The binder covers a mixed surface on its target, a pyridoxamine 5'-phosphate oxidase-related FMN-binding protein from Actinomycetota. Strands offer backbone groups for hydrogen bonding, a helix and its adjoining loop form a hydrophobic patch, and several positively charged side chains lie nearby.

Target sequence: MLTVDAHELARTALDLLRRNPYGFLTTVAGGVPHTRLVQHLAVEDDATVWIGTSPRSRKAAEVADNAQVCFAVEDRAAFAYVAVQATSSLVHAEEERVARWREGLEAFFPDGPRGDDFVLLRLAPVRLELMSFVHGVHPDPYGLLPAVLGRSDDGWAVLPARRE

Starting sequence of the 68-residue minibinder: SEDALDIFVRVKKEAEKNDPKLFKSVKKLLKALRKSTSDGVKVLKKIDSKFKEELAPVVLYFSNILHN

The binder's N-terminal end lies against target Tyr22, Gln39 and Arg102. Its second helix meets target Ala107 and Phe108, while its fourth helix and tail reach target Arg36, Leu37, Arg58 and Lys59. All structures and effects on binding described here are computed rather than measured. Each trial makes one substitution in the incumbent, the best design so far, and only an improvement is carried forward.

Q: In the binder's fourth helix, Leu66 rests against target Phe108 and Phe109. What does L66I do?

A: Predicted binding is about the same, so the starting design remains the incumbent. Ile66 touches the same rings, which suggests that either hydrophobic shape serves here.

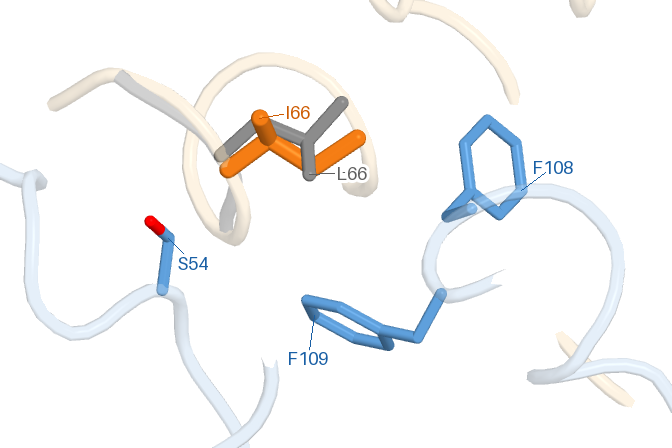
L66I beside target Ser54, Phe108 and Phe109, with the old side chain in gray, the new one in orange and target residues in blue. Throughout, dashed lines are the polar contacts of just the one model drawn; some don't hold up in repeat predictions, and the text doesn't count them.

Q: Glu2, in the binder's opening loop, only grazes target Tyr22. How does E2D fare?

A: It is level with the incumbent and is not kept. The backbone of Asp2 hydrogen-bonds to Tyr22, and that of binder Leu5 to target Gln39, but these additions bring no clear advantage.

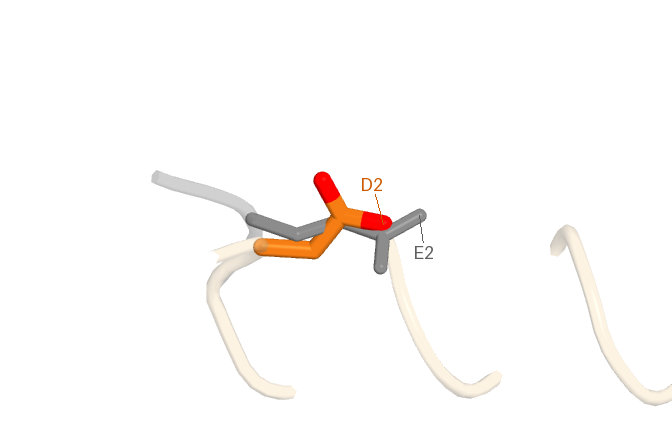
E2D, with no target residue near enough to be drawn.

Q: Ile65, in the binder's fourth helix, touches target Phe109 and hydrogen-bonds through its backbone to target Thr53, Ser54 and Lys59. What comes of I65M?

A: The variant is a better predicted binder and becomes the incumbent. Met65 keeps those contacts and also reaches target Leu105, while the backbone of binder Leu5 gains a hydrogen bond to target Gln39. The longer, more flexible methionine probably fits this hydrophobic area more easily than branched isoleucine.

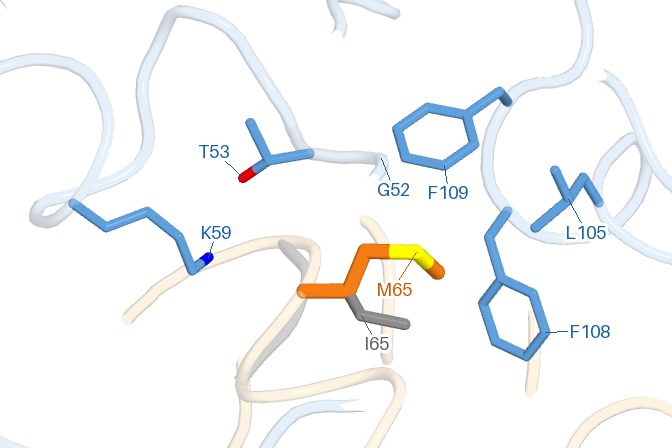
I65M among target Gly52, Thr53, Lys59, Leu105, Phe108 and Phe109.

Q: Leu33, in the binder's second helix, has only marginal contact with target Phe108. What is the effect of L33A?

A: The prediction hardly moves, and Leu33 stays. Ala33 has no lasting contact with the target, so the leucine's light touch apparently contributes little.

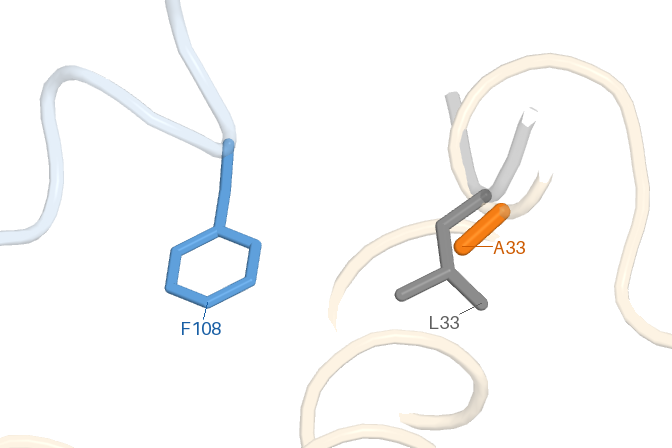
L33A shown with target Phe108.

Q: Asn64, in the binder's fourth helix, lies against target Arg36. Its side chain hydrogen-bonds to the backbone of target Leu37, and its own backbone to target Lys59. What happens with N64I?

A: This is a far poorer predicted binder, and it is set aside. Ile64 retains the Arg36 and Lys59 contacts, but its hydrocarbon side chain cannot hydrogen-bond to Leu37. Binder Met65 also loses its backbone bond to Lys59. The missing polar links are the likely cost.

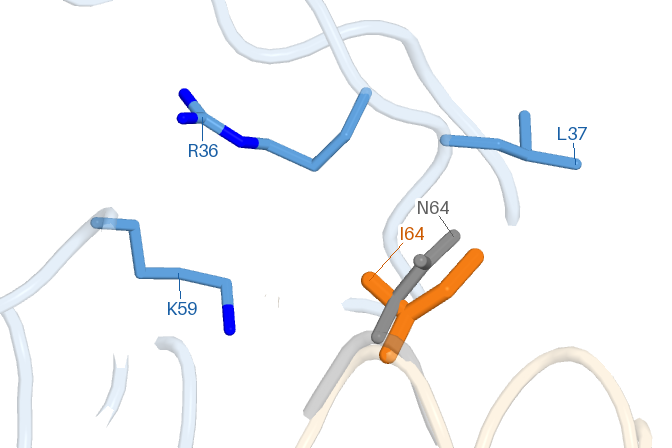
N64I with target Arg36, Leu37 and Lys59.

Q: Val9, in the binder's first helix, sits against target Glu103. How does V9I compare?

A: The two are comparable predicted binders, so the incumbent stands. Ile9 touches target Gly104 instead. The salt bridge from binder Lys13 to Glu103 and the hydrogen bond from binder Asn68 to target Arg58 both disappear, suggesting that neither is essential.

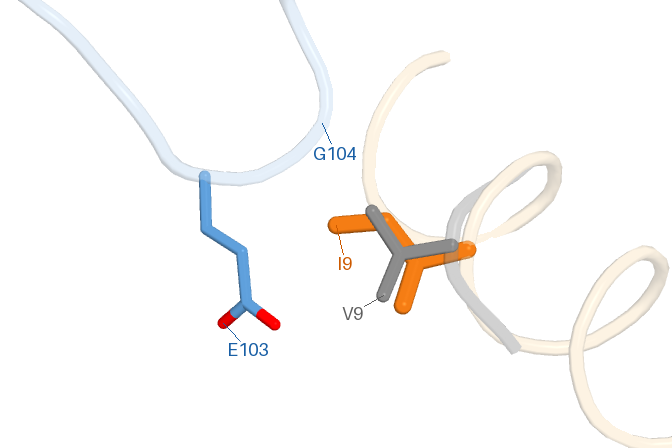
V9I next to target Glu103 and Gly104.

Q: Asp6, also in the binder's first helix, forms a salt bridge with target Arg102. What does D6W bring?

A: Predicted binding is essentially unchanged, and Asp6 is retained. Trp6 gives up the salt bridge and merely brushes Arg102. The loss may be tolerated because binder Asp3 also pairs with that arginine.

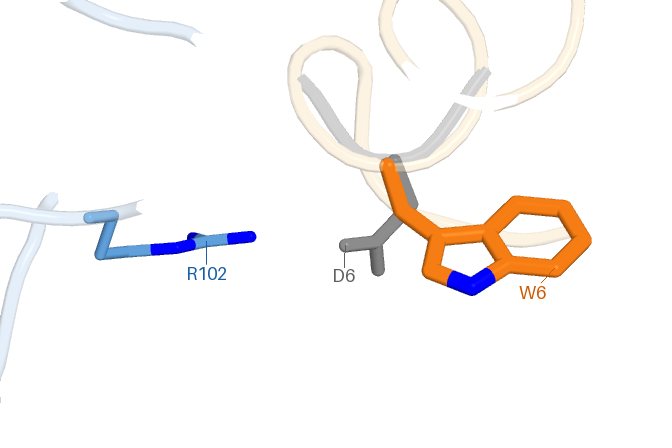
D6W beside target Arg102.

Q: Binder Asn64 contacts target Arg36 and Lys59 and hydrogen-bonds to the backbone of target Leu37. How does an aromatic substitution, N64F, turn out?

A: It gives a poorer predicted binder and is dropped. Phe64 leans on Leu37 and keeps the backbone bond to Lys59, but the Arg36 contact and the hydrogen bond to Leu37 are gone. Nonpolar contact seems an inadequate replacement.

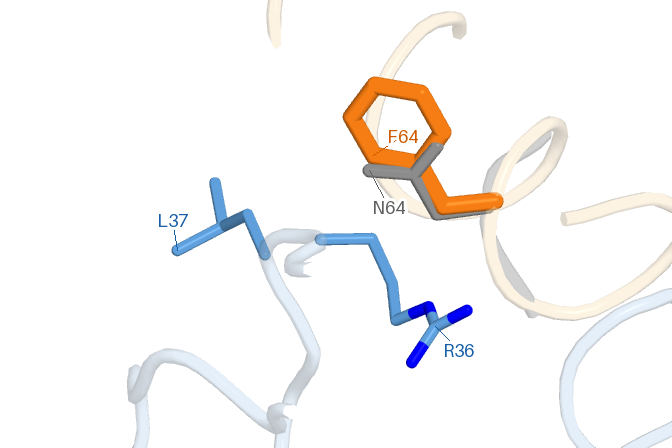
N64F with target Arg36 and Leu37.

Q: And N64Y, which puts a ring bearing a hydroxyl where binder Asn64 meets target Arg36, Leu37 and Lys59?

A: This too is a poorer predicted binder than the incumbent, which keeps Asn64. Tyr64 makes the same contacts as phenylalanine, and binder Arg34 no longer rests on target Phe108. The hydroxyl presumably sits too far out to stand in for the asparagine amide.

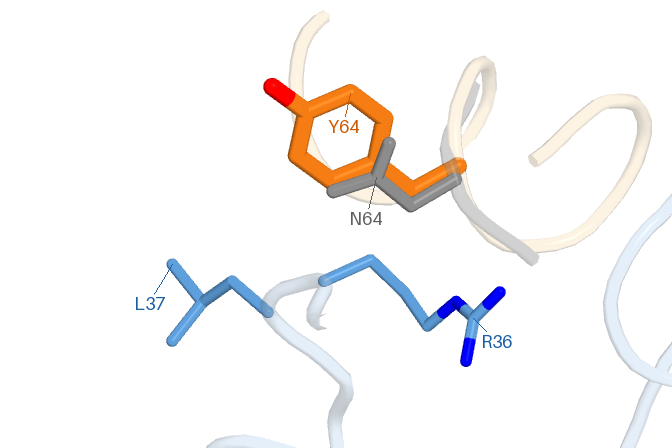
N64Y with target Arg36 and Leu37.

Q: Leu5, in the binder's first helix, nestles against target Arg102, Gly104 and Leu105, with its backbone bonded to target Gln39. What follows from L5G?

A: The result is a poorer predicted binder, so Leu5 stays. Gly5 makes no consistent target contact. Nearby, binder Asp3 loses its contact with target Pro21 and its salt bridge to Arg102, and binder Ala4 stops packing against target Tyr22. The leucine's bulk probably seats this whole segment, and glycine may also loosen the helix.

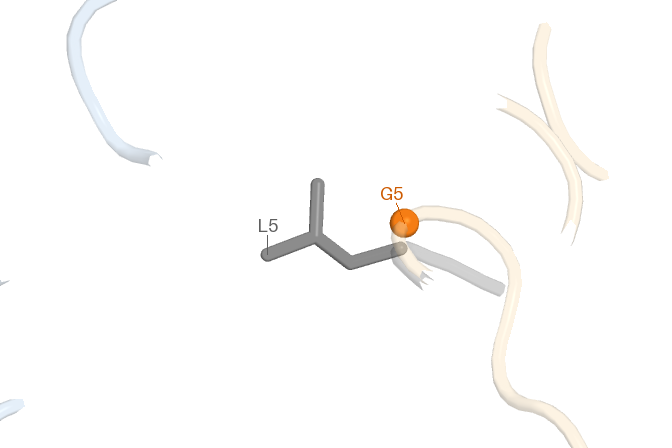
L5G, with the old binder laid onto the new pose and no target residue near enough to be drawn.

Q: Tyr61, in the binder's fourth helix, lies across target Tyr22, Leu37 and Val38. Where does Y61V lead?

A: It yields a better predicted binder, and the new incumbent carries both I65M and Y61V. Val61 touches target Tyr22, Val38 and Gln39, while binder Leu60 takes over the contact with Leu37. A compact hydrophobic side chain may let the helix settle more snugly against these strands.

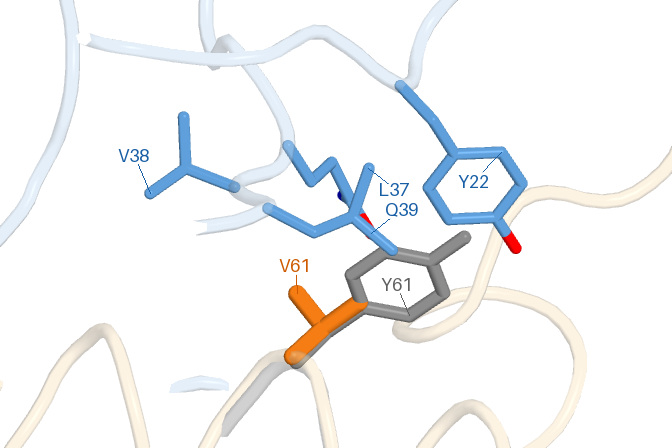
Y61V among target Tyr22, Leu37, Val38 and Gln39.

Q: Binder Leu5 touches target Arg102, Gly104 and Leu105 and has a backbone bond to target Gln39. What about L5F?

A: It is neither a better nor a poorer predicted binder, and it is not adopted. Phe5 lies against target Gln39, Leu41, Arg102 and Leu105 without the backbone bond, and binder Val61 loses touch with Gln39. Taken with the glycine trial, this suggests that the site needs hydrophobic bulk but is flexible about shape.

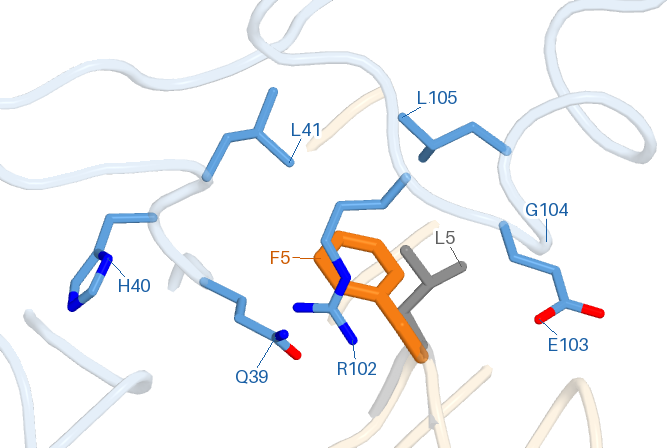
L5F with target Gln39 to Leu41 and Arg102 to Leu105.

Q: Asn68, at the binder's C terminus, rests on target Arg36 and hydrogen-bonds with it and with target Arg58 and Lys59. What does the negative charge of N68D do?

A: Predicted binding stays much as it is, and so does the incumbent. Asp68 forms salt bridges with Arg36 and Arg58, along with backbone bonds to Arg58 and Lys59. The attraction may be offset by the cost of stripping water from the charged groups.

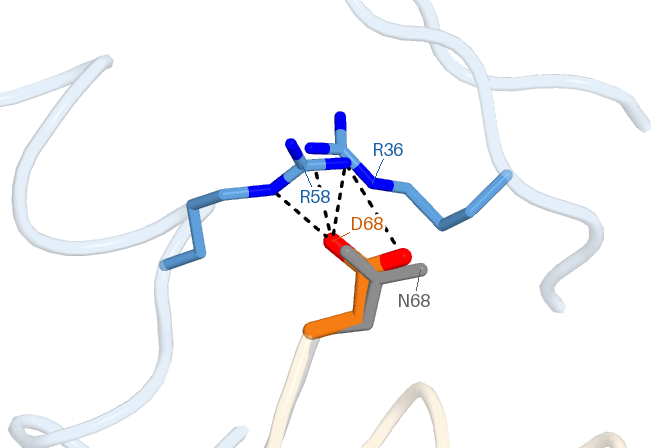
N68D beside target Arg36 and Arg58.

Q: Binder Val61 fits against target Tyr22, Val38 and Gln39. How does V61S perform?

A: Serine makes a poorer predicted binder, and Val61 is kept. Ser61 only skims Tyr22 and Gln39, and binder Met65 loses a contact it has with target Gly52 in the incumbent. Serine is probably too small and polar to fill this space.

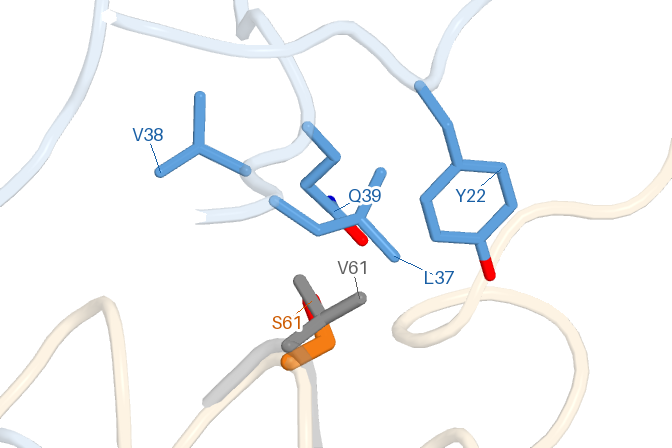
V61S among target Tyr22, Leu37, Val38 and Gln39.

Q: Binder Asn64 touches target Arg36 and hydrogen-bonds with target Leu37 and Lys59. What if N64D exchanges its amide for a carboxylate?

A: The variant is a poorer predicted binder and goes no further. Asp64 keeps the Arg36 and Lys59 contacts but lacks the bond to the Leu37 backbone, and binder Val61 loses contact with target Gln39. Aspartate has nearly the shape of asparagine, yet its charged side chain cannot donate a hydrogen bond. Every replacement tried here loses the Leu37 bond, making that the likely common cause.

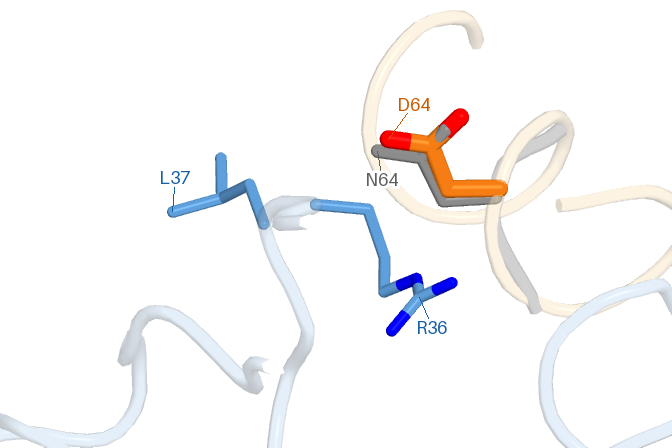
N64D with target Arg36 and Leu37.

Q: What is the outcome of V61E, where binder Val61 meets target Tyr22, Val38 and Gln39?

A: A poorer predicted binder results, leaving the incumbent in place. Glu61 touches target Tyr22 and Leu37, while binder Leu60 parts from Leu37 and binder Met65 from target Gly52. A long, charged side chain appears ill suited to this largely nonpolar spot.

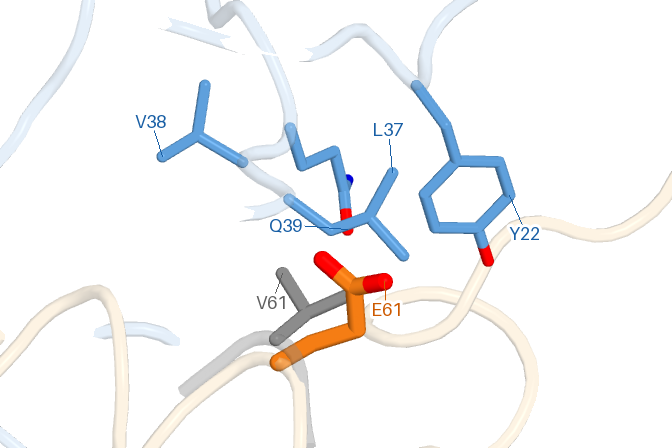
V61E among target Tyr22, Leu37, Val38 and Gln39.

Q: Leu30, in the binder's second helix, contacts target Ala107 and Phe108. What does L30P do?

A: It produces a far better predicted binder, which becomes the incumbent. Pro30 touches the same target residues, and the differences appear elsewhere. Binder Val58 now reaches Phe108, binder Met65 trades target Leu105 and Phe109 for target Val38, and binder Lys13 loses its salt bridge to target Glu103. Proline often bends or disrupts a helix, so it may alter how the binder sits, but the contacts alone do not explain so large a gain.

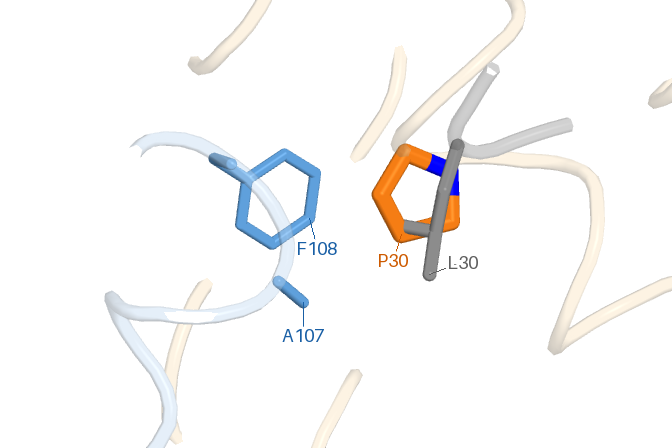
L30P next to target Ala107 and Phe108.

Q: In this incumbent, binder Leu66 touches only target Phe109. How does L66I fare in that setting?

A: It is again an equivalent predicted binder, and Leu66 remains. Ile66 keeps the Phe109 contact, while binder Met65 loses touch with target Val38. The two isomers seem interchangeable in both settings.

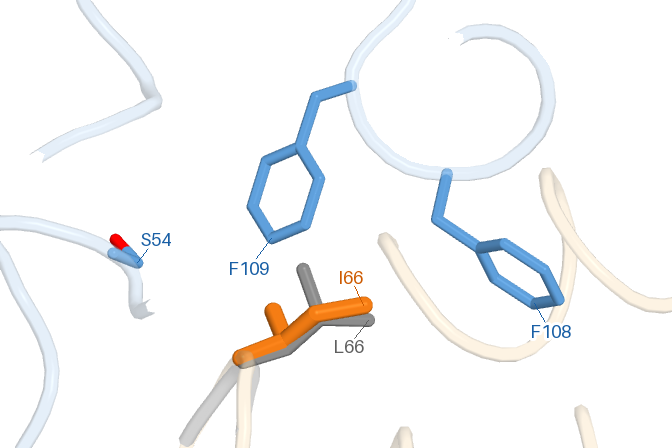
L66I beside target Ser54, Phe108 and Phe109.

Q: Which design is best overall?

A: The one combining I65M, Y61V and L30P is a far better predicted binder than the start, and its interface is modelled with confidence.

Final sequence: SEDALDIFVRVKKEAEKNDPKLFKSVKKLPKALRKSTSDGVKVLKKIDSKFKEELAPVVLVFSNMLHN

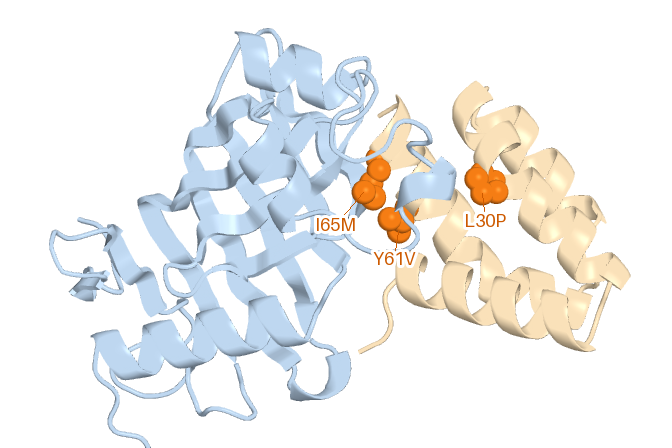
The whole final complex, with the target in pale blue, the binder in pale orange and the side chains that differ from the start as orange spheres.

Q: What does this target want from a binder?

A: The predictions favor a fourth helix that fits closely against the target's strands. That means asparagine at binder position 64 to hydrogen-bond with the backbone of target Leu37, a compact hydrophobic residue such as valine at 61, and methionine over isoleucine at 65. In the first helix, they favor a sizeable hydrophobic side chain at binder position 5, either leucine or phenylalanine, against target Arg102 and Leu105.

The target's patch around Ala107, Phe108 and Phe109 is covered by binder Phe8, Pro30, Arg34, Val58, Phe62 and Leu66. Proline is strongly favored over leucine at 30, though that may be particular to this fold. The substitutions tried at binder positions 2, 6, 9, 33, 66 and 68 make little predicted difference, even when they add or remove salt bridges. The predictions argue against glycine at 5, against serine, glutamate or bulky tyrosine at 61, and against side chains at 64 that give up the hydrogen bond to the target's backbone.